# Designing a nanobody against an OmpA family protein

The target is an OmpA family protein from Alteromonadales, possibly a single domain of it.

Target sequence: MNHLTETSSVLNFYPQAQAKVVGHTDSTGSALYNQNLSEHRAQAVVNKLIELGATPTQLEWKGEGESQPVADNNTAEGRAKNRRVEITIPSFQHQE

Starting nanobody, numbered sequentially like the target: EVQLVESGGGLVQAGGSLRLSCVASGITLSNRLLAWYRQPPGNERDWVATILNDFTSYADSVKGRFTVSRDNAKNTLYLQMNSLEPEDTATYYCWDNESKIWGQGTLVTVSS

Every structure and effect on binding described here comes from computation, not experiment.

## N31K

Problem: Binder Asn31, in CDR1, hydrogen-bonds to target Gln43 and rests against Trp61. If the N31K candidate were built, would it beat the starting design at binding?

Solution: Most likely, yes, and it becomes the working design. Lys31 only grazes target Asn36, Gln43 and Trp61, so its contacts do not explain the predicted gain. Its positive charge may suit nearby target Glu39.

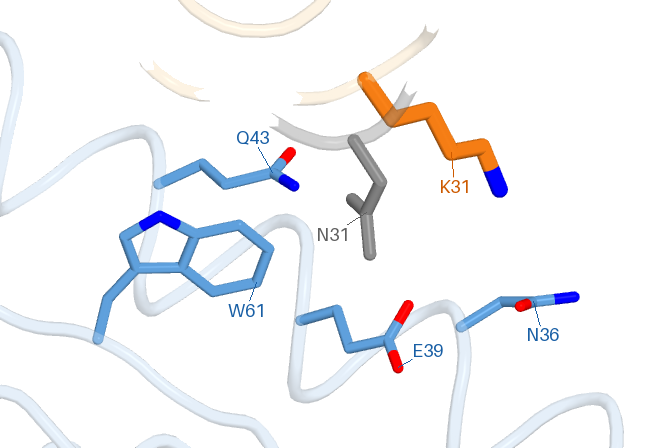
N31K near target Asn36, Glu39, Gln43 and Trp61, with the old side chain gray, the new one orange and target residues blue. Only one of the repeated predictions is pictured each time, with dashes for its possible hydrogen bonds; the text follows the consensus of the predictions, so the two can differ.

## T50Y, N53Y and F55I

Problem: In CDR2, Thr50 touches target Ile50, Asn53 hydrogen-bonds to target Gln43, and Phe55 lies along the target helix at His40, Gln43, Ala44 and Asn47. Can I order T50Y, N53Y and F55I together without losing binding?

Solution: No, predicted binding drops sharply, and no reliable complex emerges. The tyrosines may crowd the interface, or isoleucine may cover the helix poorly; their effects cannot be separated.

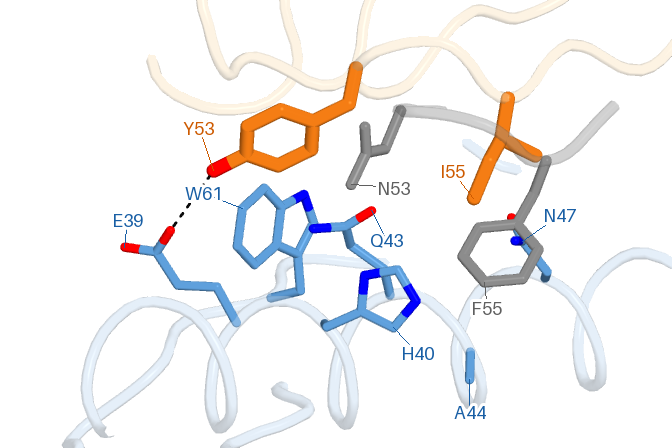
F55I and N53Y near target His40, Gln43, Ala44 and Asn47.

## N53G and W95S

Problem: Binder Asn53 bonds to target Gln43, while Trp95 in CDR3 leans on target Pro56 and Thr57. Would a candidate with N53G and W95S outcompete the working design?

Solution: Yes, it is predicted to, and both substitutions are kept. Gly53 just brushes target Gln43, and Ser95 makes no lasting contact. Shedding bulk may let the neighbouring residues settle better, though neither change can be credited alone.

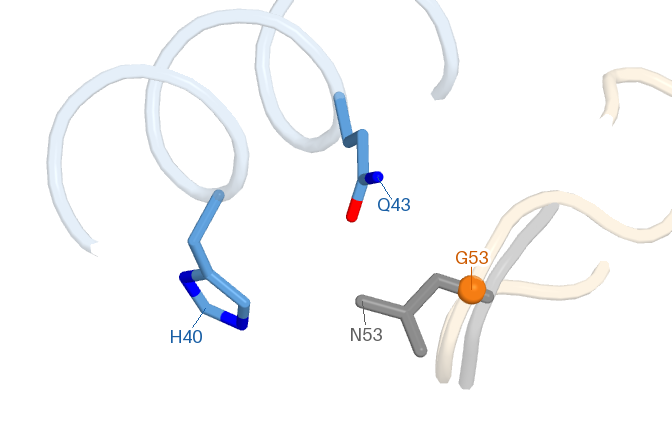
N53G beside target His40 and Gln43.

## F55H, S95W and K100R

Problem: Binder Phe55 covers the target helix, Ser95 is free of the target, and Lys100 in CDR3 skims target Gln18 and Thr57. Would F55H, S95W and K100R together beat the working design?

Solution: Probably not; they are predicted to be even, so the working design stays. His55 touches target Asn47 and hydrogen-bonds to Glu51, and Trp95 returns to target Pro56 and Thr57. Arg100 forms a salt bridge with target Glu60 and bonds to Gln18 and the backbone of Thr57 and Leu59.

Binder Tyr37 and Trp102 also reach target Thr57, and binder Leu52 meets target Asn47, which loses its bond to binder Ser57. Gains and losses may cancel.

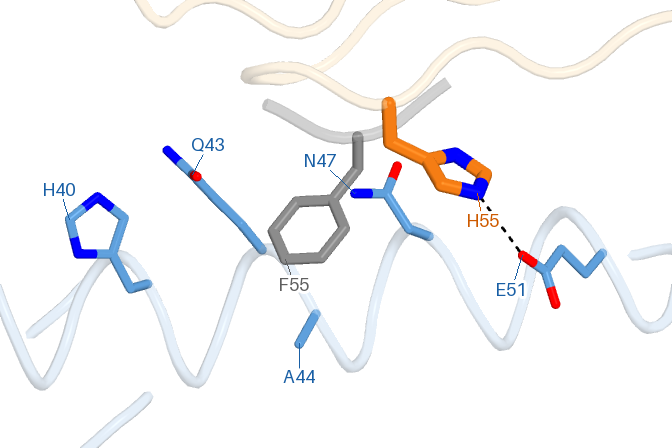
F55H near target His40, Gln43, Ala44, Asn47 and Glu51.

## N97D

Problem: In the working design, Asn97 of CDR3 hydrogen-bonds to the backbone of target Leu59. Can I order N97D and keep binding?

Solution: No, a large loss is predicted, and the binding position becomes uncertain. Aspartate has nearly the same shape but lacks the amide hydrogen-bond donor, and its negative charge probably sits poorly beside backbone carbonyls.

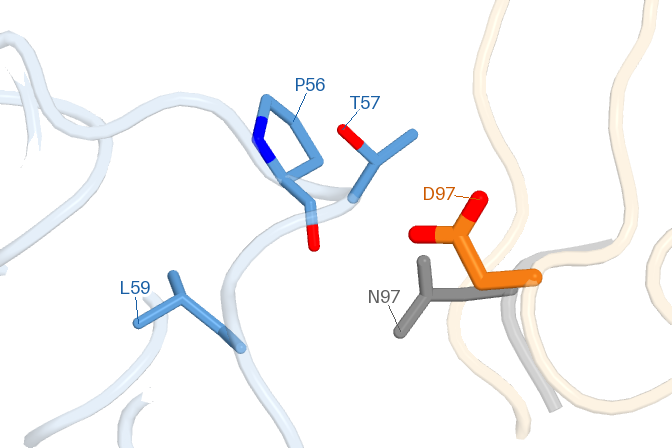
N97D, overlaid on the working design's pose, near target Pro56, Thr57 and Leu59.

## F55H

Problem: Binder Phe55 spans target His40, Gln43, Ala44 and Asn47. Would F55H alone outcompete the working design?

Solution: No, it is expected to lose badly, with no dependable pose. The smaller, more polar ring may cover the helix less well. Histidine was tolerated alongside S95W and K100R, so context evidently matters.

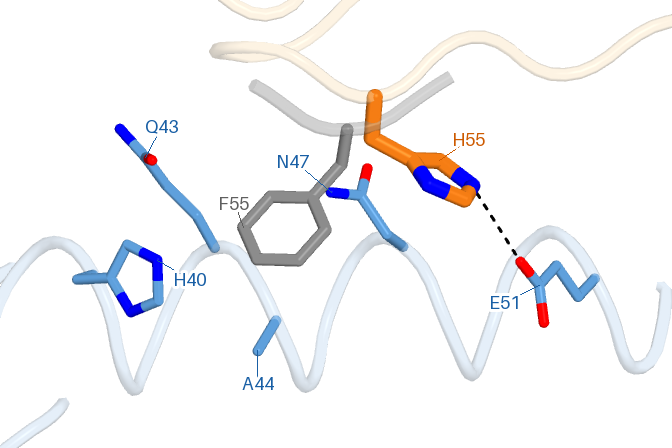
F55H with target His40, Gln43, Ala44, Asn47 and Glu51.

## K31L, G53R and F55S

Problem: In the working design, Lys31 now forms a salt bridge with target Glu39, Gly53 grazes target Gln43, and Phe55 covers the helix. If built, would a candidate with K31L, G53R and F55S bind better?

Solution: Probably not; it falls far short in the prediction and finds no convincing placement. It removes a charge pair and an aromatic ring while putting bulk in place of glycine, and any of these could be responsible.

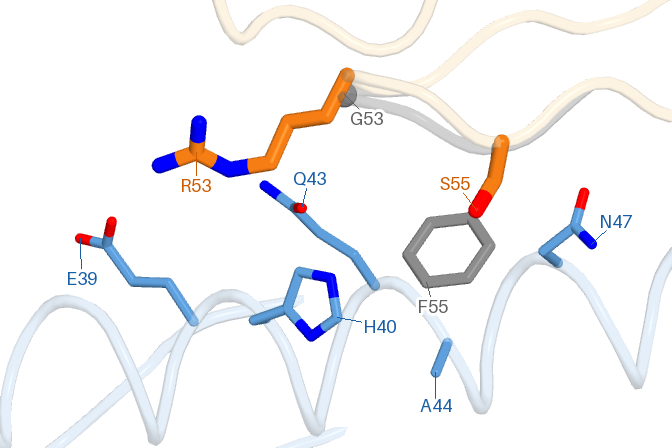
F55S and G53R, overlaid on the working design's pose, near target Glu39, His40, Gln43 and Asn47.

## S95W

Problem: Binder Ser95 has no regular partner on the target. Can I order S95W without worrying about binding?

Solution: No, binding likely drops. Trp95 regains its contact with target Pro56 and Thr57, yet the candidate fares worse, perhaps because the large ring hinders the fit around it. This suggests that W95S contributed to the earlier gain.

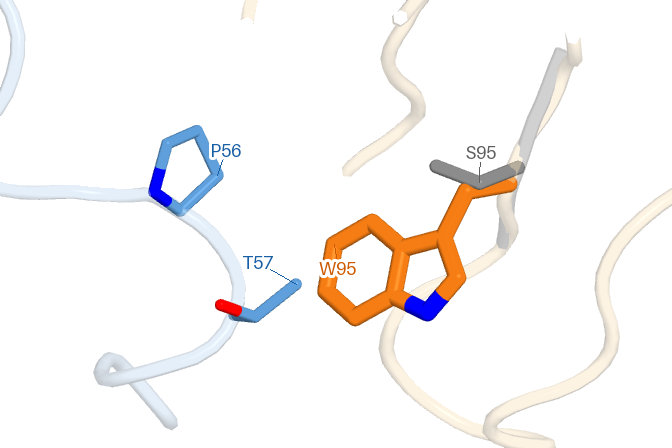
S95W beside target Pro56 and Thr57.

## F55E

Problem: The ring of binder Phe55 sits over target Ala44 and its helix neighbours. Would F55E outcompete the working design?

Solution: No, it is predicted to lose by a wide margin, without a trustworthy complex. Glutamate offers no flat nonpolar face, and burying its charge against the helix is probably costly.

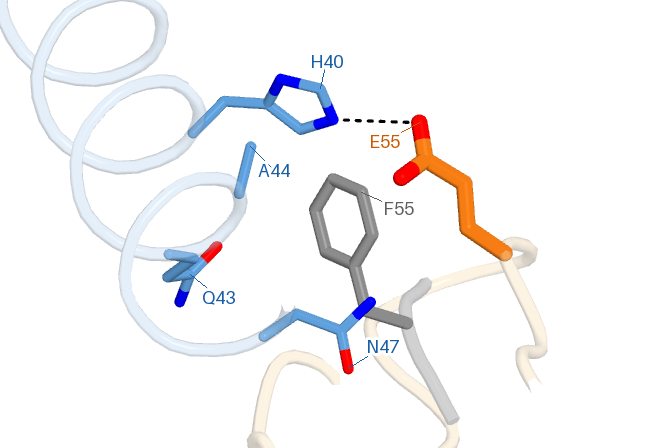
F55E near target His40, Gln43, Ala44 and Asn47.

## K31F, T50V and L52F

Problem: Binder Lys31 pairs with target Glu39, Thr50 touches target Ile50, and Leu52 in CDR2 nestles against target Gln43, Val46 and Trp61. Would K31F, T50V and L52F together beat the working design?

Solution: Probably not; modelled binding is far weaker and the pose is unresolved. Losing the salt bridge or overfilling the space between the target's helix and strand could explain it, though no substitution is isolated.

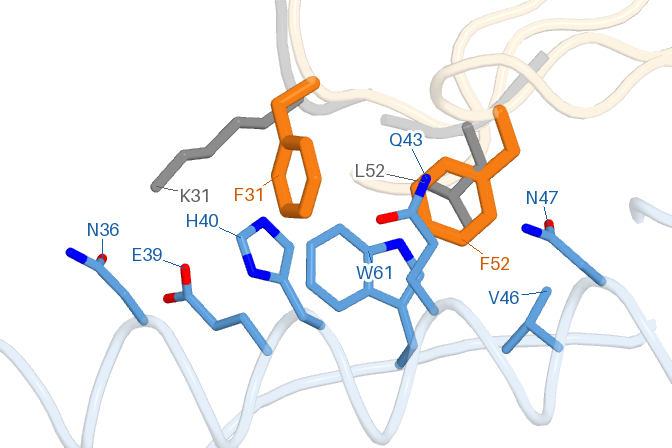
L52F and K31F near target Glu39, Gln43, Val46 and Trp61.

## S57Q

Problem: Binder Ser57, in CDR2, hydrogen-bonds to target Asn47. Can I order S57Q without giving up binding?

Solution: No, binding is expected to fall. Gln57 lies against target Ile50 and Glu51 and gives up the bond to Asn47. Its longer side chain may be too much for a position so close to the helix.

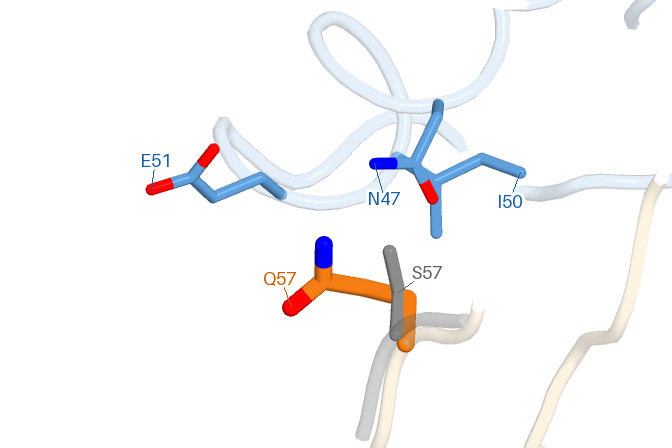
S57Q near target Asn47, Ile50 and Glu51.

## S95W and K100R

Problem: Binder Ser95 stands clear of the target, and Lys100 lightly touches target Gln18 and Thr57. Would S95W with K100R outcompete the working design?

Solution: No, plausibly it would lose. Trp95 meets target Pro56 and Thr57, while Arg100 pairs with target Glu60 and bonds to Gln18 and the Thr57 backbone. Binder Lys31 gains a bond to target Asn36, and binder Trp102 touches target Thr57. These additions apparently fail to offset the cost of tryptophan at 95.

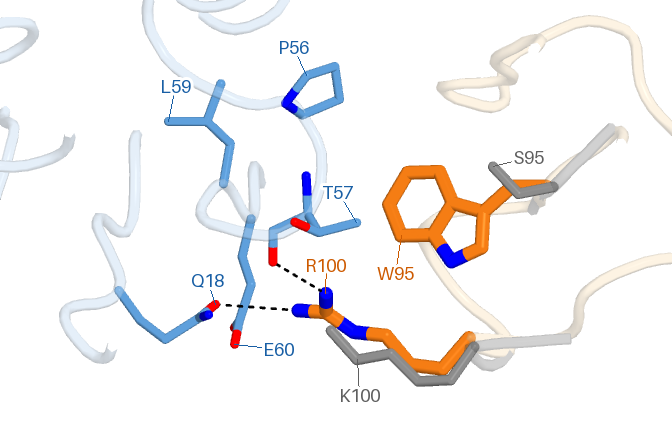
K100R and S95W near target Gln18, Pro56, Thr57 and Glu60.

## F55Q

Problem: Binder Phe55 contacts the target helix from His40 to Asn47. If F55Q were built, would it beat the working design?

Solution: Probably not; it is predicted to fall well behind, with no settled binding position. Glutamine is neutral, so charge is unlikely to be the whole trouble with glutamate here. The missing ring is the more likely cause.

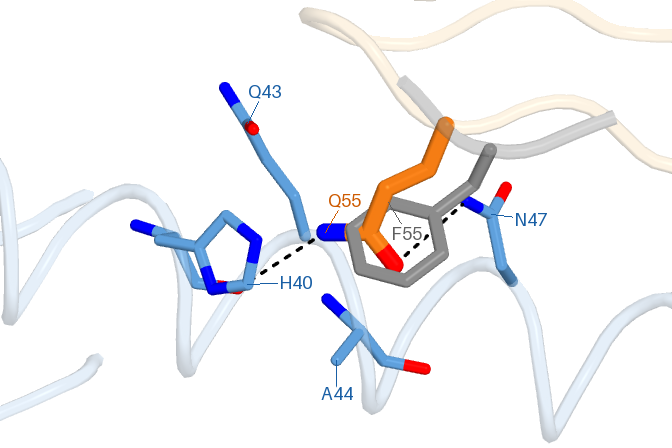
F55Q with target His40, Gln43, Ala44 and Asn47.

## F55H and S57T

Problem: Binder Phe55 covers the helix, and Ser57 bonds to target Asn47. Can I order F55H with S57T and keep binding?

Solution: No, binding likely drops, though less than with F55H alone. His55 touches target Asn47 and bonds to Glu51, binder Thr57 rests on target Ile50 and Glu51, and binder Leu52 reaches target Asn47. These contacts seem not to repay the lost coverage of target His40, Gln43 and Ala44.

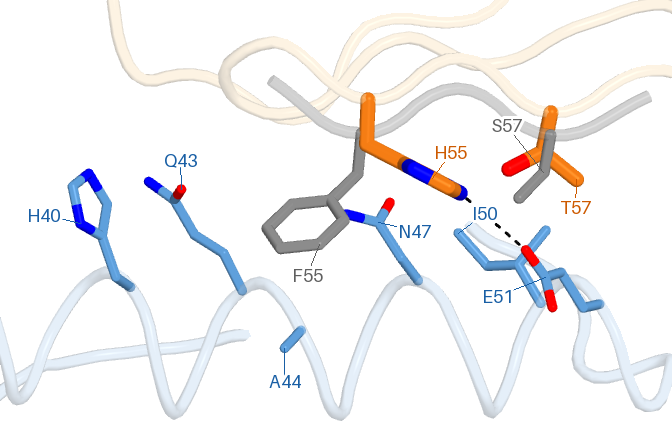
F55H and S57T near target His40, Asn47, Ile50 and Glu51.

## F55V

Problem: Binder Phe55 lies across target His40, Gln43, Ala44 and Asn47. Would F55V outcompete the working design?

Solution: No, a heavy loss is predicted, and no credible complex forms. Valine is hydrophobic but short and branched, which suggests that this position needs breadth as well as nonpolar character.

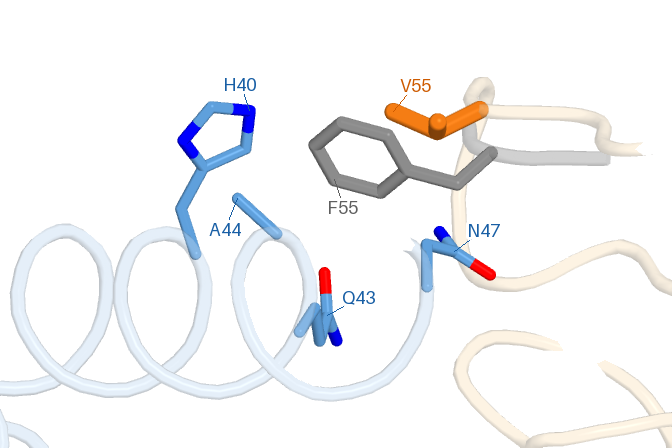
F55V beside target His40, Gln43, Ala44 and Asn47.

## S57T and K100R

Problem: Binder Ser57 bonds to target Asn47, and Lys100 skims target Gln18 and Thr57. If built, would S57T with K100R beat the working design?

Solution: Probably not; predicted binding is level, and neither substitution is kept. Binder Thr57 preserves the bond to target Asn47 and adds contact with Ile50 and Glu51. Arg100 is as loosely engaged as lysine, so these conservative changes seem to matter little.

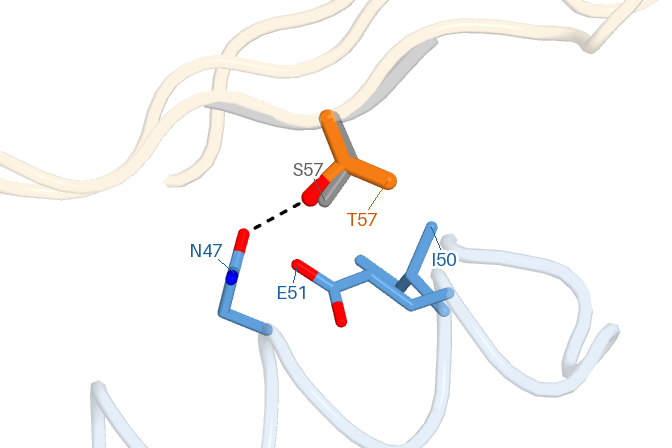
S57T beside target Asn47, Ile50 and Glu51.

## F55H and K100R

Problem: Binder Phe55 rests on the helix, while Lys100 only brushes target Gln18 and Thr57. Can I order F55H with K100R without losing binding?

Solution: No, modelled binding falls steeply and the placement is unreliable. Arginine alone does not compensate for histidine. The pair held level only when S95W was also present, so the effects do not appear to add simply.

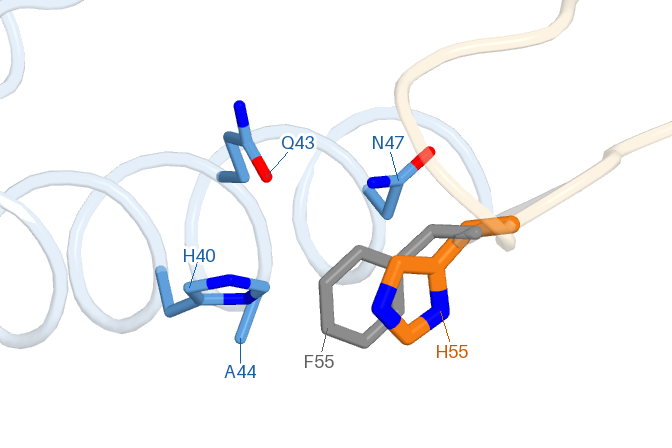
F55H near target His40, Gln43, Ala44 and Asn47.

## N97F

Problem: Binder Asn97 bonds to the backbone of target Leu59, in a strand. Would N97F outcompete the working design?

Solution: No, it is expected to lose heavily, with no clear pose. Phenylalanine, like aspartate, cannot donate a side-chain hydrogen bond, which points to the amide as the important feature.

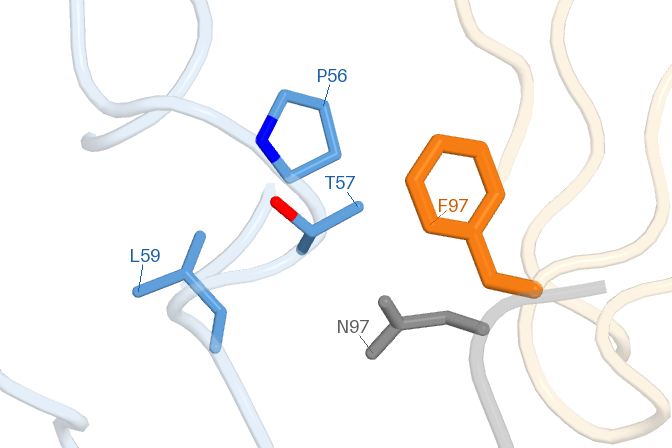
N97F near target Pro56, Thr57 and Leu59.

## K31R, L52I and S57A

Problem: Binder Lys31 pairs with target Glu39, Leu52 touches target Gln43, Val46 and Trp61, and Ser57 bonds to target Asn47. Would K31R, L52I and S57A together beat the working design?

Solution: Most likely, yes; predicted binding improves, and all three are kept. Arg31 retains the salt bridge, Ile52 keeps leucine's partners, and Ala57 only grazes target Asn47, Ile50 and Glu51. The backbone of binder Thr56 now bonds to target Asn47, and binder Thr50 reaches target Pro56. CDR2 may be seating more snugly, but no single substitution can take the credit.

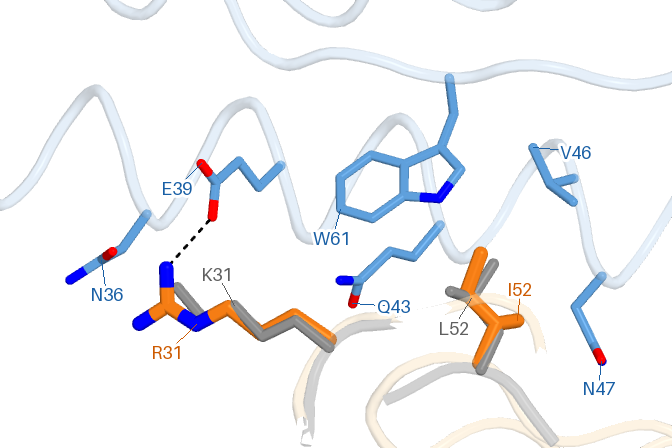
L52I and K31R near target Glu39, Gln43, Val46 and Trp61.

## What this target wants from a binder

The best design carries N31R, L52I, N53G, W95S and S57A. It is predicted to bind far better than the starting nanobody, with a confidently modelled interface.

Final sequence: EVQLVESGGGLVQAGGSLRLSCVASGITLSRRLLAWYRQPPGNERDWVATIIGDFTAYADSVKGRFTVSRDNAKNTLYLQMNSLEPEDTATYYCSDNESKIWGQGTLVTVSS

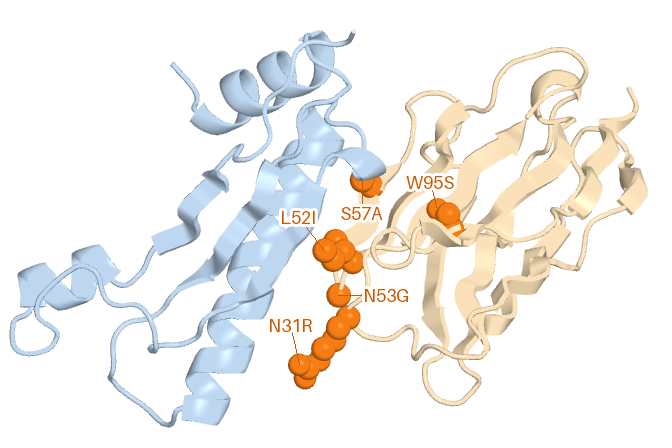
The final complex, with the target pale blue, the binder pale orange and side chains that differ from the start as orange spheres.

The predictions favor phenylalanine at binder position 55, spread over target His40, Gln43, Ala44 and Asn47, and asparagine at 97, bonded to the backbone of target Pro56 and Leu59. Every single substitution tried at either position brings a large predicted loss.

Around these, they favor a positive side chain at 31 facing target Glu39, and a branched aliphatic one at 52 against target Gln43, Val46 and Trp61. Binder Leu33, Thr50 and framework Trp47 enclose target Ile50, while the backbone of binder Thr56 holds target Asn47.

Small residues are favored at binder positions 53, 57 and 95, although the evidence at 53 comes only from combined substitutions. The changes to avoid are replacing the ring at 55 or the amide at 97, and adding bulk such as glutamine at 57 or tryptophan at 95, where new contacts come with weaker predicted binding.